Mutating a minibinder against an actinomycete transcriptional regulator

The starting design was a 73-residue helical minibinder, modelled with its second and third helices and a loop lying against a transcriptional regulator from Actinomycetes.

Target sequence: MTETPTSSDTGSAHGGPPMKPLTAAKKLAIYLPAAPAEFRETPLSHDAFVALQKDPPEWLRTLWREGPHPRPEVARRLGVTIAALKRNDLDRPLTSEEISRLLAAPPEWLTAERRQFAEQKGAAAADDADTGDSTPDDGPGAAAAAGR

Starting binder sequence: SKRRLIRGIRRAIRLLERVQSGPWYRNDPELRRLRRDLRRLLRRVEAGPVTRRILRRWEDLDATAEDDYGDDD

The predicted pose of the binder on its target:
Amino acid sequence: MTETPTSSDTGSAHGGPPMKPLTAAKKLAIYLPAAPAEFRETPLSHDAFVALQKDPPEWLRTLWREGPHPRPEVARRLGVTIAALKRNDLDRPLTSEEISRLLAAPPEWLTAERRQFAEQKGAAAADDADTGDSTPDDGPGAAAAAGR
Amino acid sequence: SKRRLIRGIRRAIRLLERVQSGPWYRNDPELRRLRRDLRRLLRRVEAGPVTRRILRRWEDLDATAEDDYGDDD
Repeated sequence: MTETPTSSDTGSAHGGPPMKPLTAAKKLAIYLPAAPAEFRETPLSHDAFVALQKDPPEWLRTLWREGPHPRPEVARRLGVTIAALKRNDLDRPLTSEEISRLLAAPPEWLTAERRQFAEQKGAAAADDADTGDSTPDDGPGAAAAAGR
Repeated sequence: SKRRLIRGIRRAIRLLERVQSGPWYRNDPELRRLRRDLRRLLRRVEAGPVTRRILRRWEDLDATAEDDYGDDD
């Protein structure tokens, strides 16, 4: 039986057309305007994107370390939602240093937004619990019968 | 209004379903979680009154859906 090298279109089978720069930037959690011109202007194949993640160049490592970070990454690092940034006129990219200063001396709005975000996460977790699909474990020992 | 909110939530769900069926996000766990959260929110809106907590949750989910997955093509 001869193994077929690829059963479908190589460039399309794994991800269709090349990944647009903004899509790639979103998946990498980087602020596209701060990336090098060739990254900003060149669509990436899926394989090129995977290679970029596995062996990130220095410009990418620098953006991850220092920013400026895009809104979703700013929100994640501050522990708030993207909407919280918009509500509080912080709807712009921030560097890691700016984020660190905010966390070290949080203004009142940030403290309030972080509290509300944590409450929303707690409520969502509670909504996930006991939706009527809990299944009792039939016995932890049955799976351990294989031994070593 | 409640009707407009429901239409907005359903539109966001359809956006994410289209994105997930595409080539780049088929196995994205954050997208799956966001779709689940939007469906859960839709059920709450359909089942009861629209509260301030519901509207704030909608604002948060809508901003995330647009920023992470919105049409940039």

The binder's loop residues W24 and Y25 rested on the target around P17 to K27. On helix 2, R36, R40 and R44 formed salt bridges to the target's acidic D127 and D128. On helix 3, E59 and D60 paired with target R87, A63 sat against target I82 and A83, and D67 paired with target R71.

Every structure and binding outcome here was computed, with nothing measured at the bench. Each mutant was made from, and compared with, the best design so far, called the template.

Y25F+E59Y was predicted to bind far more weakly than the template. The binder's Y25 had lain against target T23 and K27, and E59 had formed a salt bridge with target R87. Phenylalanine removed only a hydroxyl, whereas tyrosine at 59 removed a charge, which made the latter the likelier cause. The mutant could not be placed reliably on the target, so its new contacts were unknown.

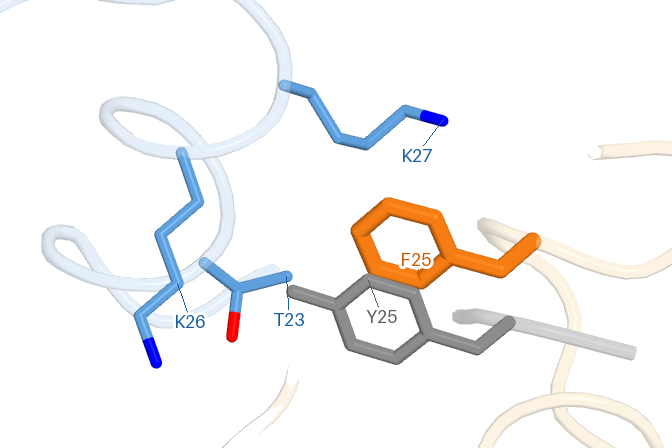
Binder mutation Y25F beside target T23, K26 and K27, with the old side chain in gray, the new one in orange and target residues in blue. Throughout, dashed lines are the polar contacts of just the one model drawn; the text goes by what most predictions agree on, which may be fewer bonds.

Upon R36N+D60E, the modelled complex formed far less readily. Asparagine lacked the charge with which R36 had engaged target D128. Glutamate kept the charge of D60, but its extra length may have spoiled the fit to target T81, R87 and Q120. No dependable binding arrangement emerged, and either mutation could have been responsible.

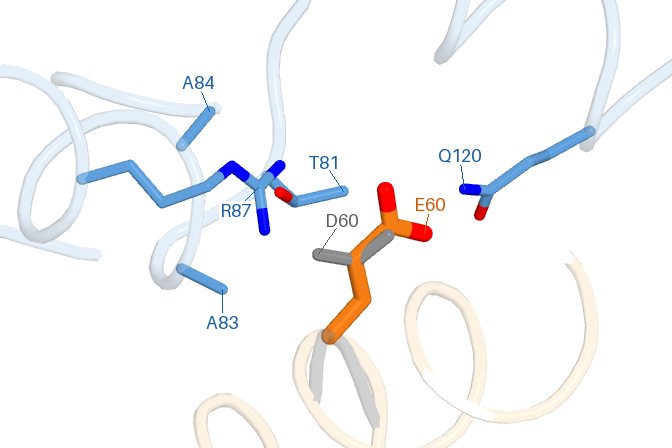
D60E, laid onto the template's pose, near target T81, R87 and Q120.

The outcome of D67E+D71E was a predicted gain in binding. On helix 3, E67 kept the salt bridge to target R71 and the contact with I82, and added packing against R71 and P72. In the binder's tail, E71 only grazed target L22, where D71 had held no steady contact. The longer reach at 67 seemed the better explanation, although it was not tested alone. This mutant became the template.

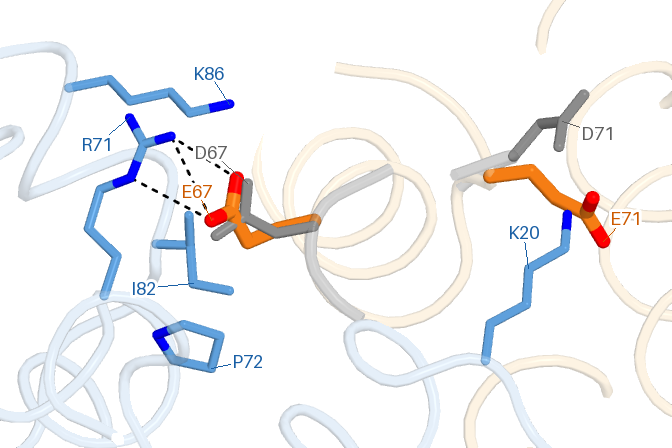
D67E and D71E with target K20, R71, P72, I82 and K86.

Against the new template, Y25W+E59I was far weaker in predicted binding. It enlarged the ring facing target T23 and K27 and put a branched hydrocarbon in place of the acid facing target R87. No trustworthy pose remained. Loss of the E59 salt bridge was again a plausible cause, but again position 25 had changed with it.

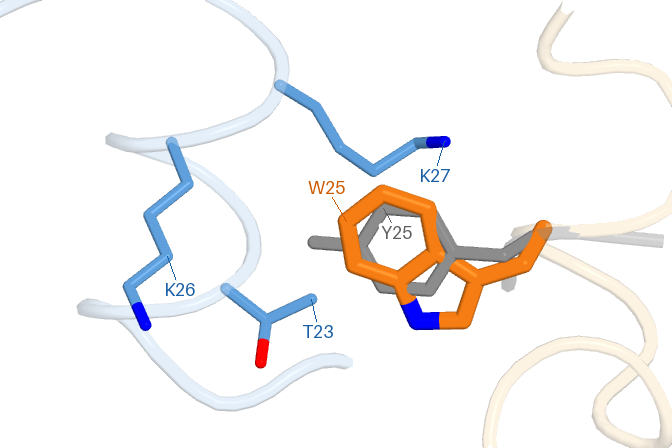
Y25W, superimposed on the template's pose, beside target T23, K26 and K27.

With P29Y+E59L, the complex was predicted to form less readily. Position 29, on helix 2, made no lasting target contact as either residue. L59 merely brushed target A83 instead of pairing with R87, and the binder shifted, bringing its D72 against target L22. Since Y25 was untouched this time, the result strengthened the case for an acid at 59.

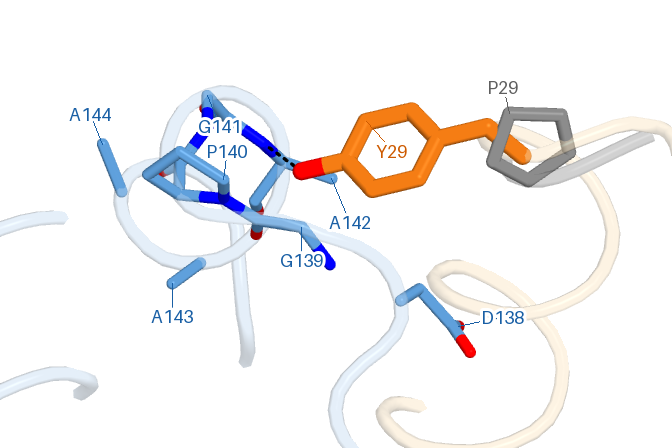
P29Y with the target stretch from D138 to A144.

R56K+R57K led to a loss of predicted binding. On helix 3, R56 had formed a salt bridge with target E113 and a hydrogen bond with Q116, despite lying near the like charge of R87. In the shifted pose, K56 only skimmed target R87 and Q116, while position 57 stayed in marginal contact with target Q120. Lysine preserved the charge but probably lacked the reach and hydrogen-bonding geometry of arginine.

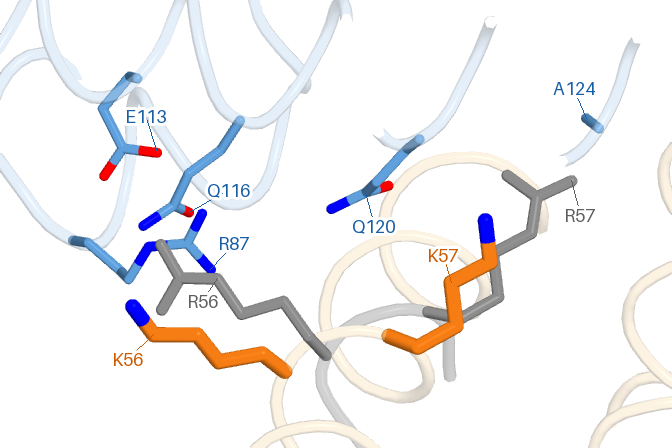
R56K and R57K near target R87, E113, Q116 and Q120.

Y25K+R32I gave weaker computed binding than the template. K25 lost the contacts that tyrosine had made with target T23 and K27, and the binder's neighbouring W24 came off target P18. Position 32 had no stable contact before or after. The binder moved, and its R36 gained a salt bridge to target D128. A flexible cation was probably a poor substitute for a ring beside the target's own lysines.

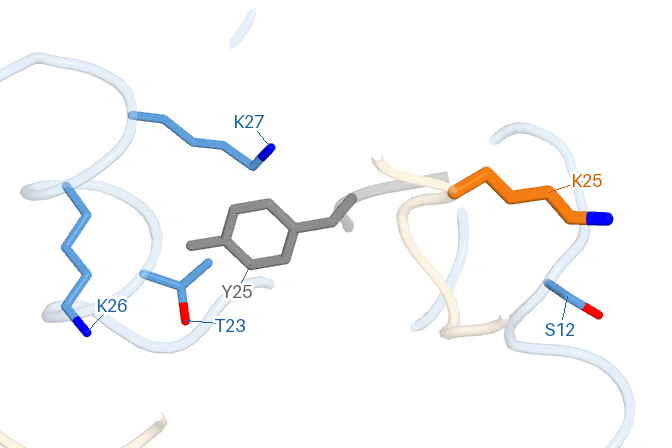
Y25K with target S12, T23, K26 and K27.

Upon D28S+R36P, the predicted complex formed far less readily, with no reliable pose. The binder's loop residue D28 had only lightly touched target K27, and R36 had no steady partner in this template, so lost contacts explained little. Proline lacks the backbone amide hydrogen that a helix uses, and it may have disrupted helix 2.

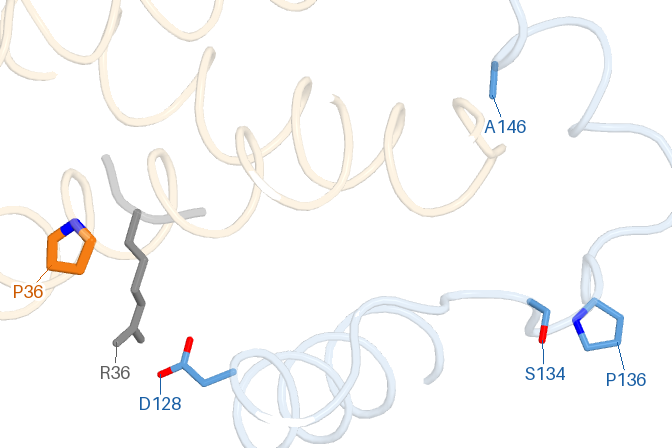
R36P near target D128, S134, P136 and A146.

The outcome of G8A was no real change in predicted binding. Neither residue at this helix 1 position engaged the target, although the pose moved. Alanine generally suits a helix better than glycine, but no benefit showed here, and the template kept G8.

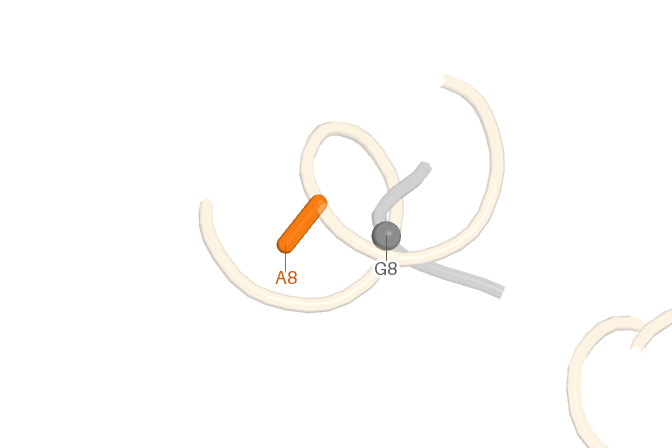
G8A, with no target residue close enough to be drawn.

Compared with the template, Y69V was predicted to bind more weakly. At the end of helix 3, tyrosine and valine alike made only glancing contact with target K26, so the contacts did not account for the loss. The binder did shift, perhaps because valine, branched close to the backbone, is less comfortable in a helix.

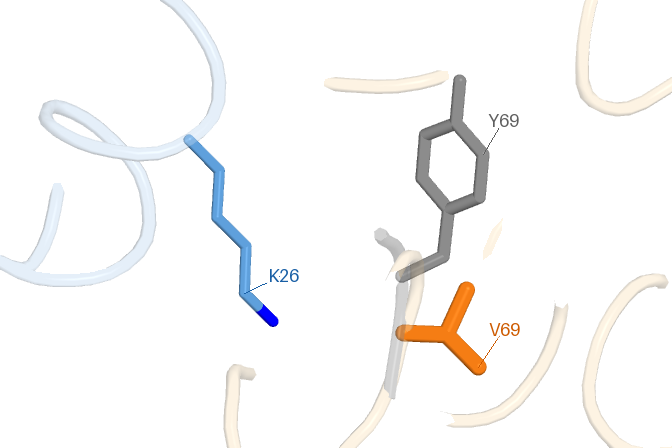
Y69V beside target K26.

Upon Y25W+E71D, the modelled complex formed more readily. W25 kept the contacts with target T23 and K27 and extended them to K26, plausibly because the broad indole could cover more of the lysines' hydrocarbon stems. Restoring D71 gave up a faint touch on target L22, and the binder's D60 lost its hydrogen bond to target Q120. Both mutations entered the template. The result also suggested that E59I had been the damaging part of Y25W+E59I.

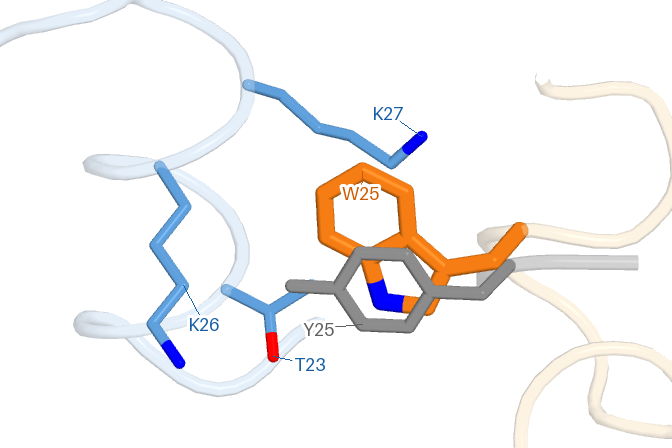
Y25W with target T23, K26 and K27.

D60Y+E67W brought a large loss of predicted binding. D60 had hydrogen-bonded to target T81 and paired with R87, while E67 had paired with target R71 and lain against P72 and I82. With bulky neutral rings at both positions, no convincing pose was found. Lost charge pairing and crowding were both plausible, and the two mutations could not be separated.

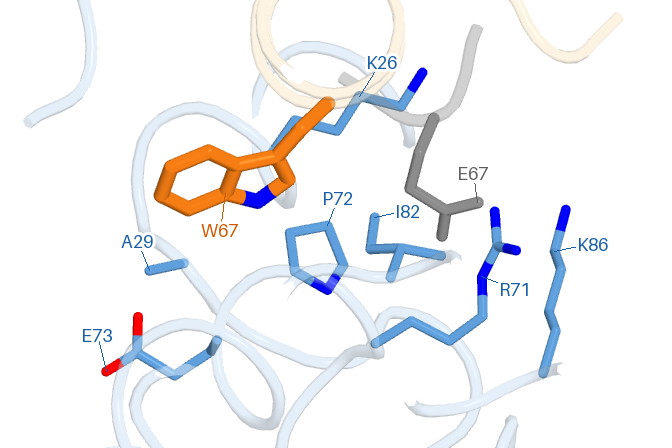
E67W among target residues including K26, R71, P72 and I82.

G70D was weaker than the template in computed binding. This residue in the binder's tail kept its backbone hydrogen bond to target K26, and D60 even regained its bond to target Q120, so the contacts left the loss unexplained. Glycine may have allowed a backbone turn that aspartate adopted less easily.

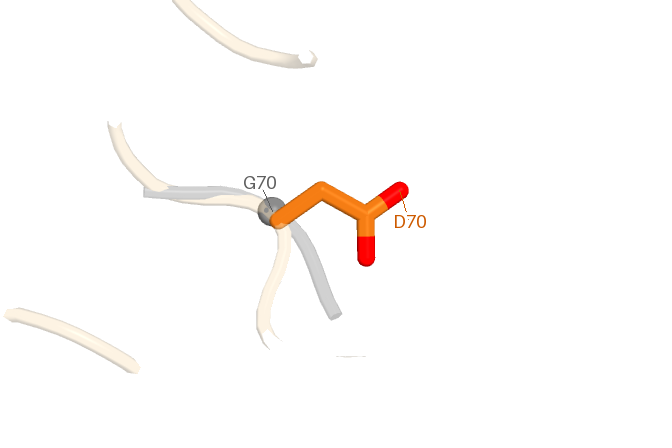
G70D, with no target residue near enough to appear.

With D60R+D68Y, the complex was expected to form far less readily. Arginine put a positive charge where D60 had paired with target R87, and tyrosine added bulk where D68 had rested on target P72. The mutant had no well-defined placement. Repulsion from R87 was a reasonable inference, though all replacements of D60 had fared badly, whatever their charge, and each had come with a second mutation.

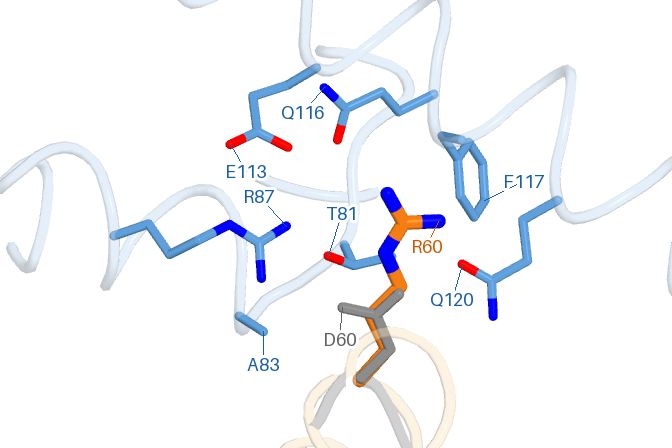
D60R, laid onto the template's pose, near target T81, R87 and Q120.

The outcome of D72Y was essentially unchanged predicted binding. The tail residue lost its slight contact with target L22, and the binder resettled. Its G70 lost the backbone hydrogen bond to target K26, while D71 picked up target L22 and a salt bridge to K26, and R56 leaned on target Q116. These changes may have cancelled out, and the mutation was not kept.

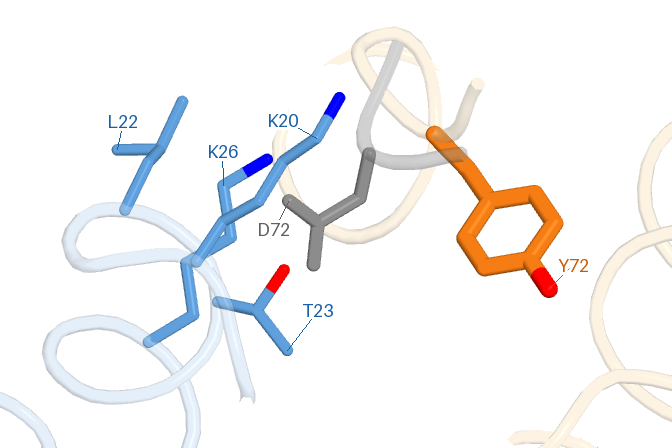
D72Y with target K20, L22, T23 and K26.

W24F was predicted to bind more strongly than the template. In the binder's loop, F24 preserved the packing against target P18, M19 and T23 and the backbone hydrogen bond to K27, and it also reached P17. The smaller ring apparently fitted this largely nonpolar patch more closely. As a lone mutation, it could be credited with the gain, and it was carried forward.

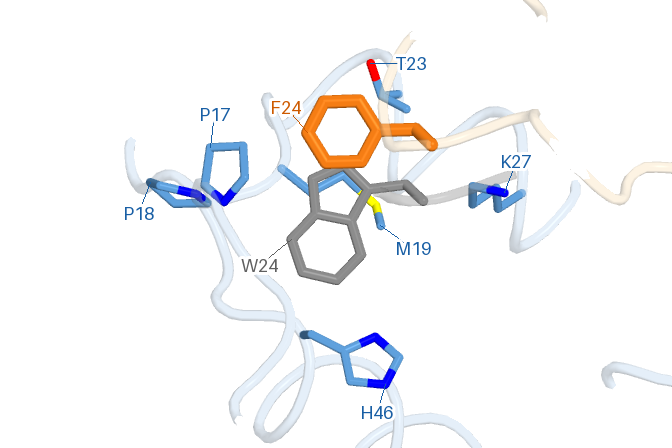
W24F with target P17, P18, M19, T23, K27 and H46.

Upon W25Y+D71E, the computed complex formed less readily. Y25 still lay against target T23 and K27 but no longer covered K26, and E71 lacked the light contact that D71 had made with target L22 in this template. Undoing the earlier pair thus reversed its effect. Both comparisons pointed toward tryptophan's contact with K26, although position 71 changed each time too.

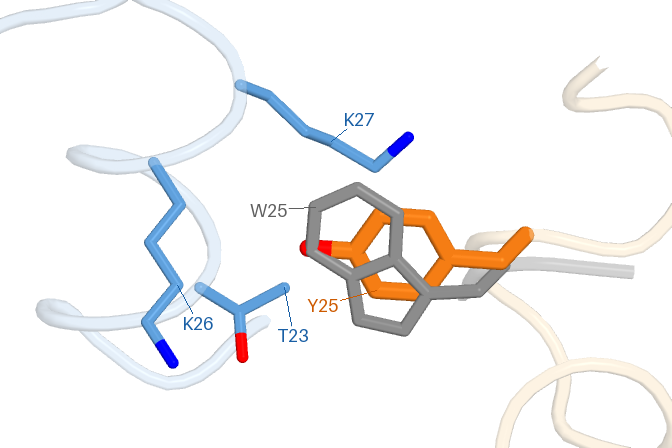
W25Y beside target T23, K26 and K27.

The best design overall was the one produced by W24F. It differed from the start by W24F+Y25W+D67E and was predicted to bind far better, with a confidently modelled interface.

Final binder sequence: SKRRLIRGIRRAIRLLERVQSGPFWRNDPELRRLRRDLRRLLRRVEAGPVTRRILRRWEDLDATAEEDYGDDD

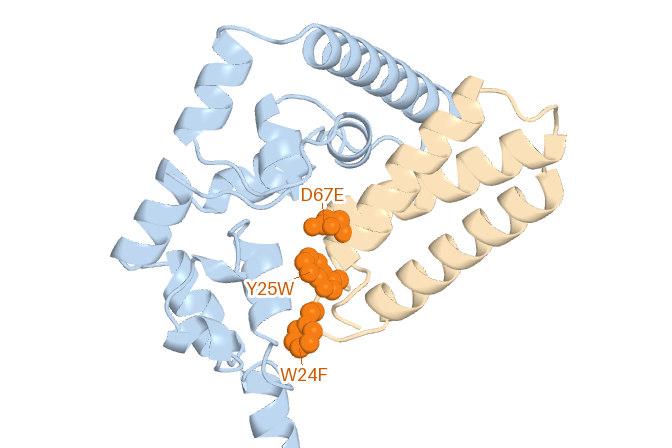
The whole final complex, with the target in pale blue, the binder in pale orange and the side chains that differ from the start as orange spheres.

The predictions favored an aromatic pair in the binder's loop: phenylalanine at 24 against target P17, P18, M19 and T23, and tryptophan at 25 across target T23, K26 and K27. Along helix 3, they favored acids facing the target's arginines, with glutamate at 59 and aspartate at 60 for R87, and the longer glutamate at 67 for R71 and nearby P72 and I82. The best design also kept arginine at 56 by target Q116 and at 57 by Q120. Its helix 2 arginines at 36, 40 and 44 met target D127 and D128, and its small A63 met target I82 and A83, although positions 40, 44 and 63 were never varied.

The predictions disfavored mutants that removed the helix 3 acids, lengthened D60, put lysine at 25 or at 56 and 57, or placed proline at 36, with the caution that these changes all came in pairs. Valine at 69 and aspartate at 70 each lowered predicted binding alone, so the end of helix 3 was better left as tyrosine and glycine despite its sparse contacts.